# Fitting a nanobody to a plasmid stabilization protein

A phenylalanine on a β-strand, offering both its aromatic ring and its backbone to a partner, marks this site on a plasmid stabilization system protein from Methanomicrobiales. Helical surfaces and several arginines lie around it.

Target sequence: MTFAVLFRQSAADFLHSLPEKSQRIITAKLAILRIDPYPGSGGDKERLNTDDTEVFRLHIGRTFTAIYLIHTDRNRVEITHLMTIEQAHKRYGRL

Starting nanobody (VHH): EVQLVESGGGLVKPGGSLRLSCAASGFTFSDYAMAWFRQAPGKEREFVSAIGSNGSTYYADSVKGRFTISRDNAKNSLYLQMNSLRAEDTAVYYCARPEEEGVIMAFPDDGYWGQGTLVTVSS

Folding the sequences together gives this model.
Amino acid sequence: MTFAVLFRQSAADFLHSLPEKSQRIITAKLAILRIDPYPGSGGDKERLNTDDTEVFRLHIGRTFTAIYLIHTDRNRVEITHLMTIEQAHKRYGRL
Amino acid sequence: EVQLVESGGGLVKPGGSLRLSCAASGFTFSDYAMAWFRQAPGKEREFVSAIGSNGSTYYADSVKGRFTISRDNAKNSLYLQMNSLRAEDTAVYYCARPEEEGVIMAFPDDGYWGQGTLVTVSS
């Protein structure tokens, strides 16, 4: 039913560097992953094409992107990166 | 087995201070991030603060500047220094450890938890 959502340290560092309003918006959006981390009809979650791991992207408003892994066998979501959409385009191309 | 035991809660007036402690056993304390959460009556457990295995600290905005998280790896202990306490800080405070190394807790879904220590801030 629910997934544990945890942050890699770099993602936690990014989150806590932001203004309070941005932190609240991002945290509220990430809480959705506790219920349903898989892409669906909403369009804000996307599976990324990678070698042999399930890597996903969550759009947070028009400003932020979270990159996450789903560990289905343990009902866990690990937020590996949190960045601006501009940073994501530069690092990964169009994710 | 993993055990976390909180202490140091009590009754304090607004503006006062308390220091919470969490004694950890059953695991290699220095390998894990640790966190404090709290639960006010009728509300869900919420994030207060976390400290990484490397010593990096993280705070909810509502407590930043007033609370200080720290750890003493030699004593297997986690601490929360709470200053400038307010009525809205009244809650049961929980020490928590994530299930795995290398991650920071932000939500109350995962990990190992103590039984809690009550902090009451009241005139």
């Amino acid at each position: 039913m629910t997934f544990a959502v945890l942050f890699r340290q770099s993602a936690a560092d990014f989150l806590h560097s932001l203004p309070e309003k941005s932190q609240r918006i991002i945290t509220a959006k990430l809480a959705i992953l506790r219920i349903d981390p898989y892409p669906g009809s909403g369009g804000d979650k996307e599976r990324l094409n990678t070698d042999d791991t399930e890597v996903f992207r969550l759009h947070i408003g028009r400003t932020f992107t979270a990159i996450y892994l789903i560990h289905t066998d343990r009902n866990r979501v690990e937020i590996t990166h949190l960045m601006t959409i501009e940073q994501a385009h530069k690092r990964y191309g169009r994710l | 087995e993993v055990q976390l035991v909180e202490s140091g809660g009590g009754l304090v007036k607004p503006g006062g201070s308390l220091r919470l402690s969490c004694a950890a056993s059953g695991f290699t304390f220095s390998d894990y991030a640790m966190a404090w959460f709290r639960q006010a009556p009728g509300k869900e457990r919420e994030f207060v603060s976390a400290i990484g295995s490397n010593g990096s600290t993280y705070y909810a905005d509502s407590v930043k500047g007033r609370f200080t998280i720290s750890r003493d790896n030699a004593k297997n202990s986690l601490y929360l220094q709470m200053n400038s306490l307010r009525a809205e800080d009244t809650a049961v405070y929980y020490c928590a450890r994530p299930e795995e190394e290398g991650v920071i807790m932000a939500f109350p879904d995962d990990g190992y938890w103590g039984q809690g220590t009550l902090v009451t801030v009241s005139s």

Numbering runs sequentially along each chain, and residues belong to the nanobody unless labeled as the target's. CDR3 lies against the strand carrying target Phe7, while CDR2 faces the helix that follows. All structures and binding outcomes here are computed predictions, with nothing measured. Each variant is built on, and compared with, the current lead, initially the starting design.

## 1. Ile104Asn

Ile104Asn, in CDR3, comes out far behind in the prediction. Isoleucine rests against target Ala12 and forms a backbone-to-backbone hydrogen bond with target Phe7, whereas the variant cannot be placed reliably. Asparagine has the same backbone groups, so the likely problem is its polar side chain.

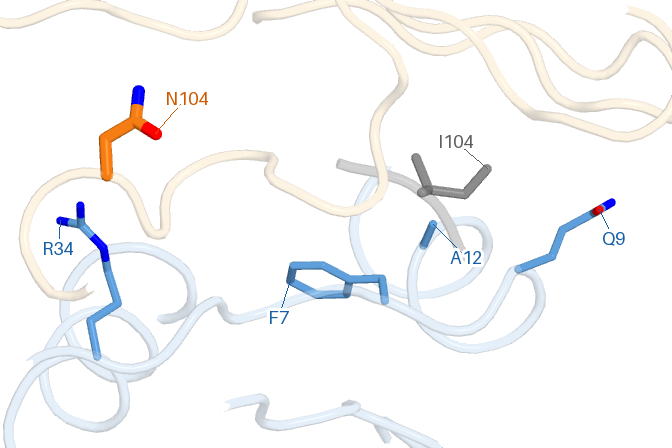
Ile104Asn laid onto the lead's pose, with the old side chain gray, the new one orange, and target Phe7, Gln9, Ala12 and Arg34 blue. The close-ups each come from a single predicted structure, whose polar contacts are dashed; the text goes by what most predictions agree on, which may be fewer bonds.

## 2. Gly52Ser

The predicted effect of Gly52Ser is positive. This CDR2 glycine has no consistent target contact, and serine only grazes target Gln9. The contacts explain little, though a less flexible residue may steady the loop. This variant becomes the current lead.

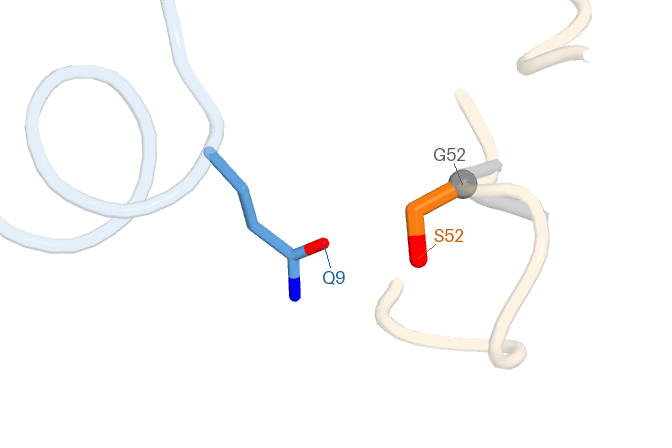
Gly52Ser beside target Gln9.

## 3. Ala106Asp

Ala106Asp is strongly disfavored by the calculation. Alanine's methyl group, in CDR3, sits against target Phe7; with aspartate, no dependable complex emerges. Burying a carboxylate beside an aromatic ring probably strips away its water without supplying a charged partner.

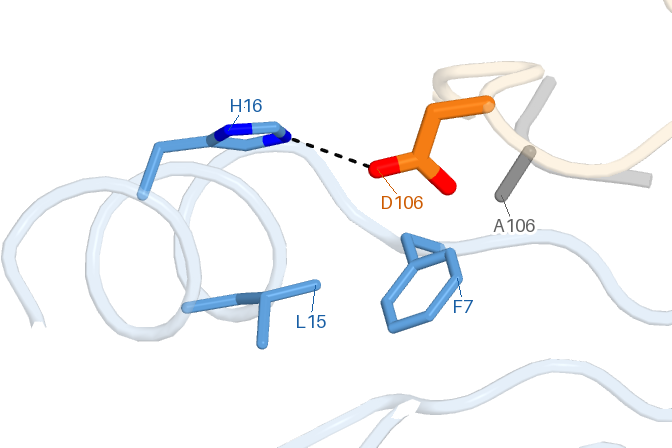
Ala106Asp with target Phe7, Leu15 and His16.

## 4. Val103Pro

With Val103Pro, the nanobody is much less likely to bind, by the model. Valine contacts target Leu6, Phe7 and Glu78, but the proline variant's placement is uncertain. Proline restricts the backbone and may distort CDR3 just where neighboring Ile104 pairs with the target strand.

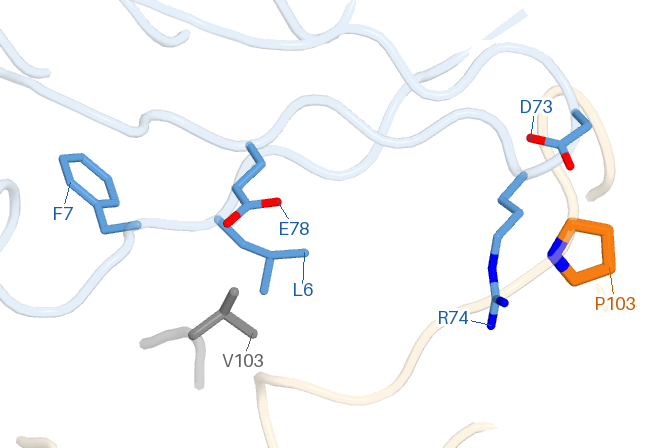
Val103Pro laid onto the lead's pose near target Leu6, Phe7 and Glu78.

## 5. Phe107Trp

Phe107Trp comes out about level in the prediction. Both CDR3 side chains lie against target Val5, Thr27, Leu30, Ala31 and Arg34, and tryptophan also reaches target Phe7. Elsewhere, Asp61 gains a salt bridge to target Arg24, while Asp109 loses its packing against target Arg34. This largely nonpolar patch seems to accept a larger ring without rewarding it, and phenylalanine stays.

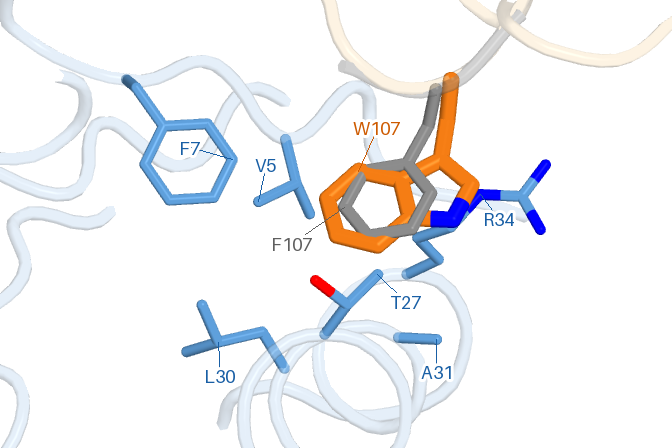
Phe107Trp among target Val5, Phe7, Thr27, Leu30, Ala31 and Arg34.

## 6. Tyr58Val

Tyr58Val has a large negative predicted effect. The CDR2 tyrosine lies across target Ala12, Asp13 and His16 and hydrogen-bonds to that aspartate. Valine yields no convincing arrangement, plausibly because it neither spans this helical surface nor supplies a hydroxyl.

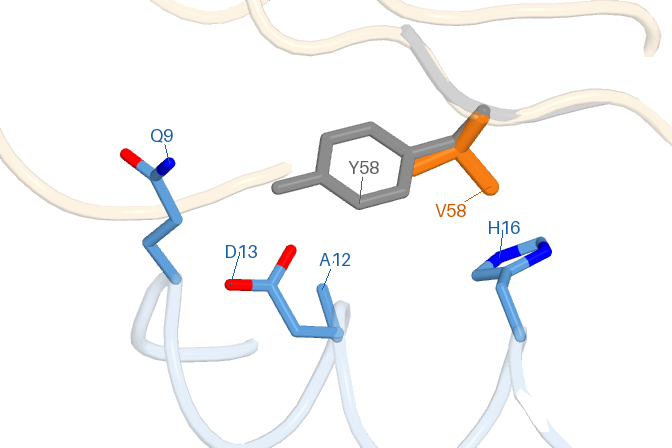
Tyr58Val laid onto the lead's pose beside target Ala12, Asp13 and His16.

## 7. Asp110Trp

The calculation heavily disfavors Asp110Trp. In CDR3, aspartate touches target Ala4 and forms a salt bridge with target Arg76; tryptophan leaves the complex unresolved. Charge and size change together here, but the bulky indole may simply lack room.

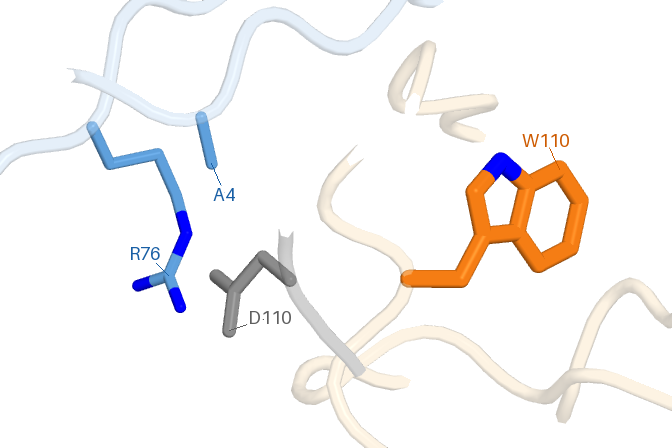
Asp110Trp laid onto the lead's pose near target Ala4 and Arg76.

## 8. Asp110Tyr

Asp110Tyr falls far behind in the prediction. Aspartate's contacts with target Ala4 and Arg76 give way to an uncertain placement. A hydroxyl does not rescue an aromatic ring here, which is consistent with crowding.

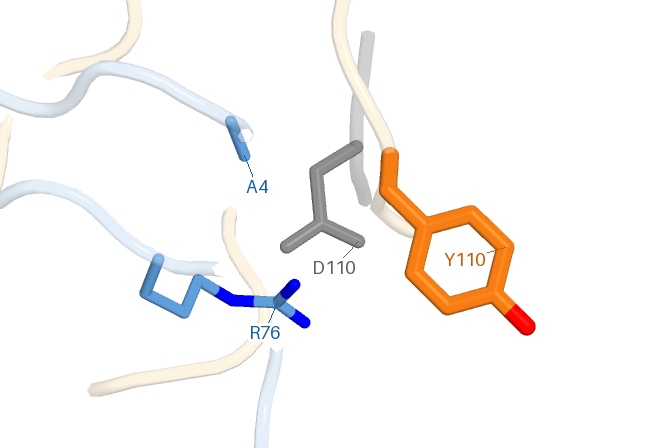
Asp110Tyr with target Ala4 and Arg76.

## 9. Ile104Val

Ile104Val makes binding much less likely, by the model. Valine keeps the backbone hydrogen bond to target Phe7 but loses the contact with target Ala12. Ser56 also loses its hydrogen bond to target Gln9, and Asp109 trades packing against target Arg34 for a hydrogen bond to the backbone of target Val5. Together with the asparagine result, this suggests that the position needs both nonpolar character and reach.

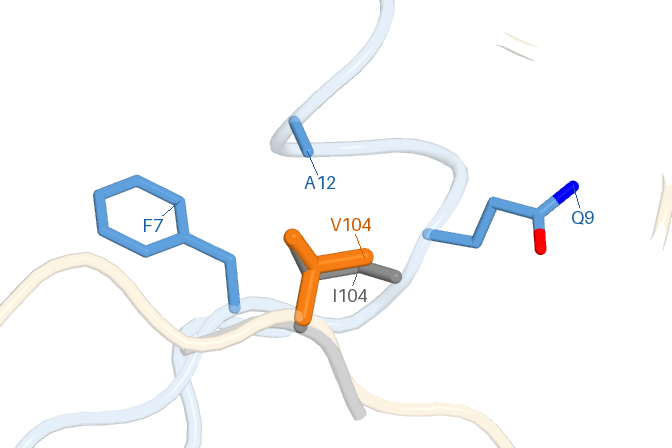
Ile104Val with target Phe7, Gln9 and Ala12.

## 10. Asp109Lys

For Asp109Lys, the predicted effect is strongly negative. This CDR3 aspartate nestles against target Ala4 and Arg34, forming a salt bridge with the latter. The lysine variant finds no reliable fit, probably because reversing the charge turns attraction into repulsion.

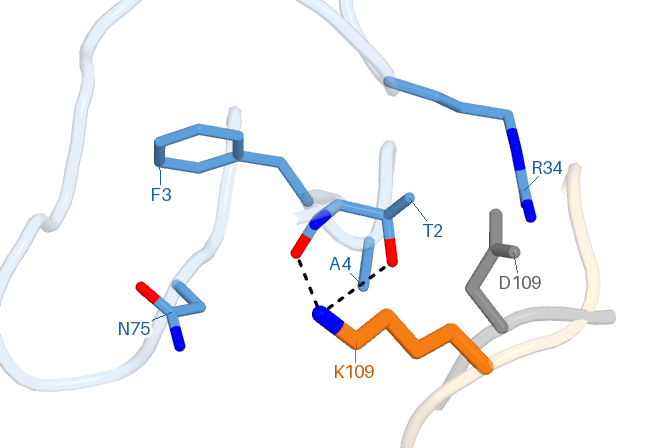
Asp109Lys near target Phe3, Ala4 and Arg34.

## 11. Gly102Asp

Gly102Asp is essentially neutral in the calculation. Either residue at this CDR3 position merely brushes target Phe7, Arg8 and Gln9, and the added charge forms no salt bridge. Asp109 gains a hydrogen bond to the backbone of target Val5 but loses packing against target Arg34. The current lead keeps glycine.

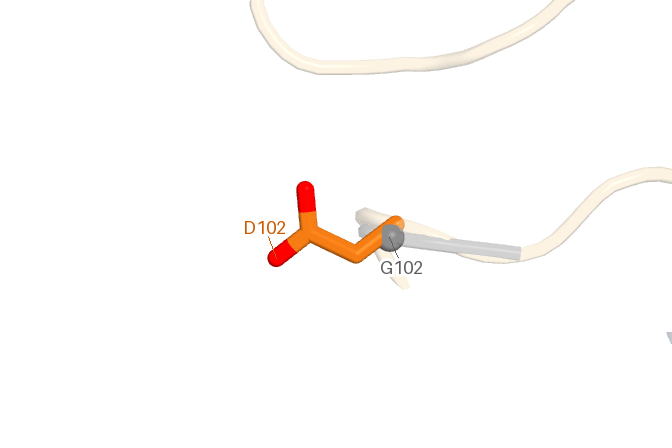
Gly102Asp, with no target residue close enough to draw.

## 12. Glu99Asp

The prediction puts Glu99Asp far behind. Glutamate extends from CDR3 to lie against target Arg76 in a salt bridge, while the aspartate variant has no well-defined position. Since the charge is preserved, the shorter reach is a plausible cause.

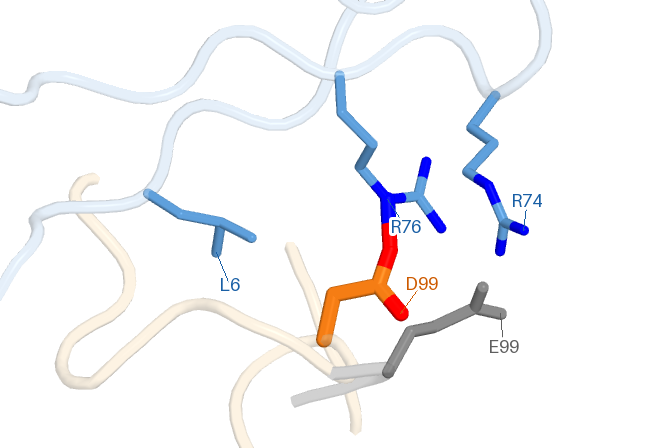
Glu99Asp with target Leu6, Arg74 and Arg76.

## 13. Asn54Tyr

Asn54Tyr is disfavored by the calculation. The CDR2 asparagine hydrogen-bonds to target Gln9, which tyrosine only skims, and Asp110 also loses its salt bridge to target Arg76. A compact amide appears better placed than a long ring to meet the glutamine.

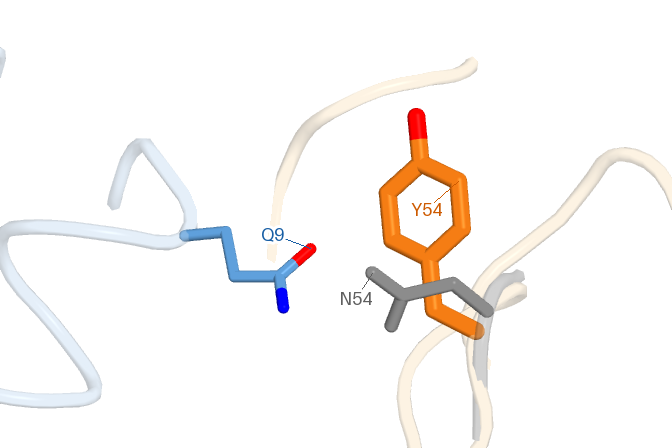
Asn54Tyr beside target Gln9.

## 14. Tyr58Leu

By the model, Tyr58Leu is far less likely to bind. No settled interface replaces tyrosine's contacts with target Ala12, Asp13 and His16. Leucine is longer than valine, so extra nonpolar bulk apparently cannot stand in for the flat ring and its hydroxyl.

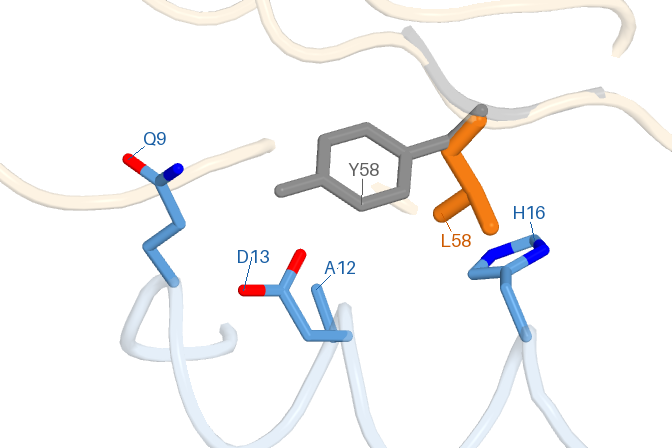
Tyr58Leu laid onto the lead's pose beside target Ala12, Asp13 and His16.

## 15. Asp110Ala

Asp110Ala comes out ahead in the prediction. Alanine gives up the salt bridge to target Arg76 and retains only a glancing contact with target Ala4. However, Met105 now meets target Leu6, and Asp109 hydrogen-bonds to the backbone of target Val5. A small residue may let CDR3 settle along the strand, which also points to bulk as the trouble with tryptophan and tyrosine. The edit joins Gly52Ser in the current lead.

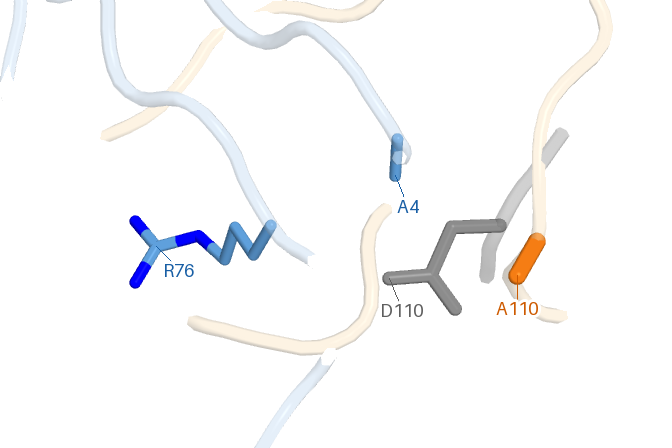
Asp110Ala with target Ala4 and Arg76.

## 16. Val103Leu

The calculation favors Val103Leu. Leucine keeps valine's contacts with target Leu6 and Glu78 and exchanges target Phe7 for target Arg8, while Pro98 comes to rest on target Leu6. The longer nonpolar side chain probably covers this surface more fully, without proline's backbone constraint. The edit is carried forward.

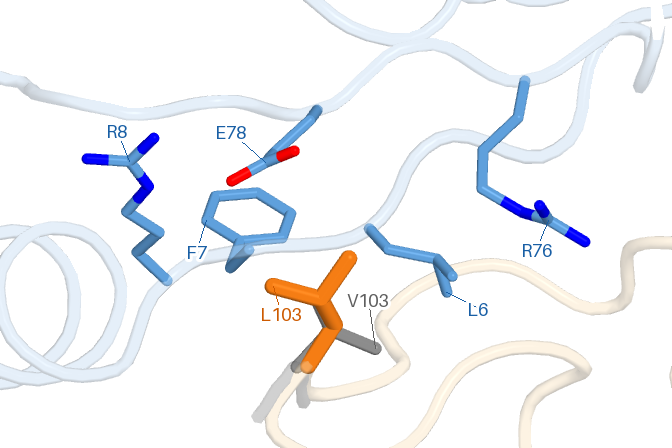
Val103Leu among target Leu6, Phe7, Arg8 and Glu78.

## 17. Tyr58Ser

The predicted effect of Tyr58Ser is sharply negative. Tyrosine covers target Ala12, Asp13 and His16, whereas serine gives no trustworthy complex. Its hydroxyl probably sits too near the backbone to reach the aspartate, and the ring's surface is gone.

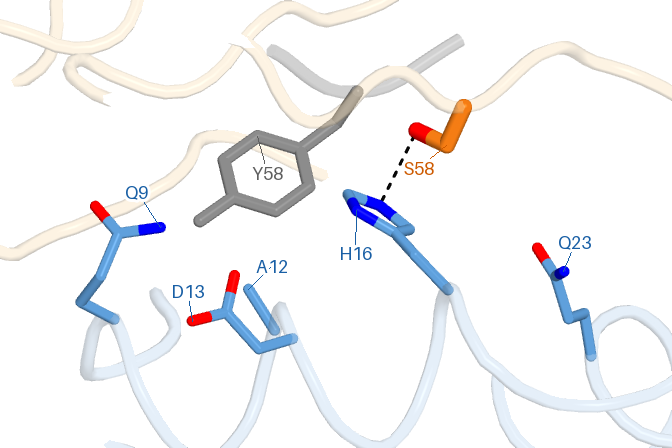
Tyr58Ser with target Ala12, Asp13 and His16.

## 18. Tyr58Gln

Tyr58Gln lands far behind in the prediction. Glutamine could in principle hydrogen-bond to target Asp13 as tyrosine does, yet the variant's orientation remains uncertain. A flexible polar chain seems a poor substitute for a rigid ring against this helix.

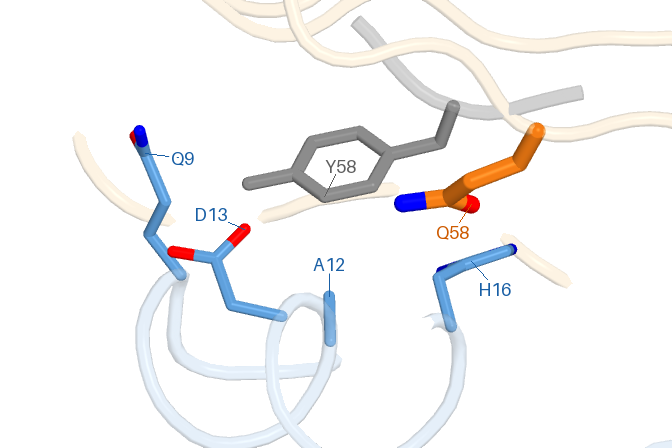
Tyr58Gln with target Ala12, Asp13 and His16.

## What the target wants from a binder

The best design overall is Gly52Ser + Val103Leu + Asp110Ala, which comes out far ahead of the start in the prediction and has a confidently modeled interface.

Final sequence: EVQLVESGGGLVKPGGSLRLSCAASGFTFSDYAMAWFRQAPGKEREFVSAISSNGSTYYADSVKGRFTISRDNAKNSLYLQMNSLRAEDTAVYYCARPEEEGLIMAFPDAGYWGQGTLVTVSS

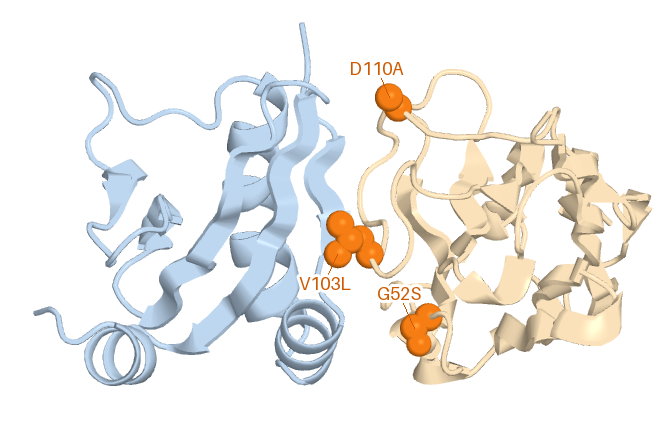
The final complex, with the target pale blue, the nanobody pale orange and side chains that differ from the start as orange spheres.

The predictions favor a CDR3 that hydrogen-bonds to the target strand's backbone and surrounds it with nonpolar side chains: leucine at 103, isoleucine at 104, alanine at 106, and phenylalanine or tryptophan at 107. They prefer small alanine at 110 and acidic Asp109 opposite target Arg34. Glutamate is favored over aspartate at 99, although in the final complex it is Glu100 that pairs with target Arg74 and Arg76.

In CDR2, the calculation favors serine at 52, asparagine at 54 to meet target Gln9, and especially tyrosine at 58, where the separate contributions of ring and hydroxyl remain untested.

The predictions argue against proline at 103, shorter or polar residues at 104, a carboxylate at 106, positive charge at 109, large rings at 110 and nonaromatic replacements at 58.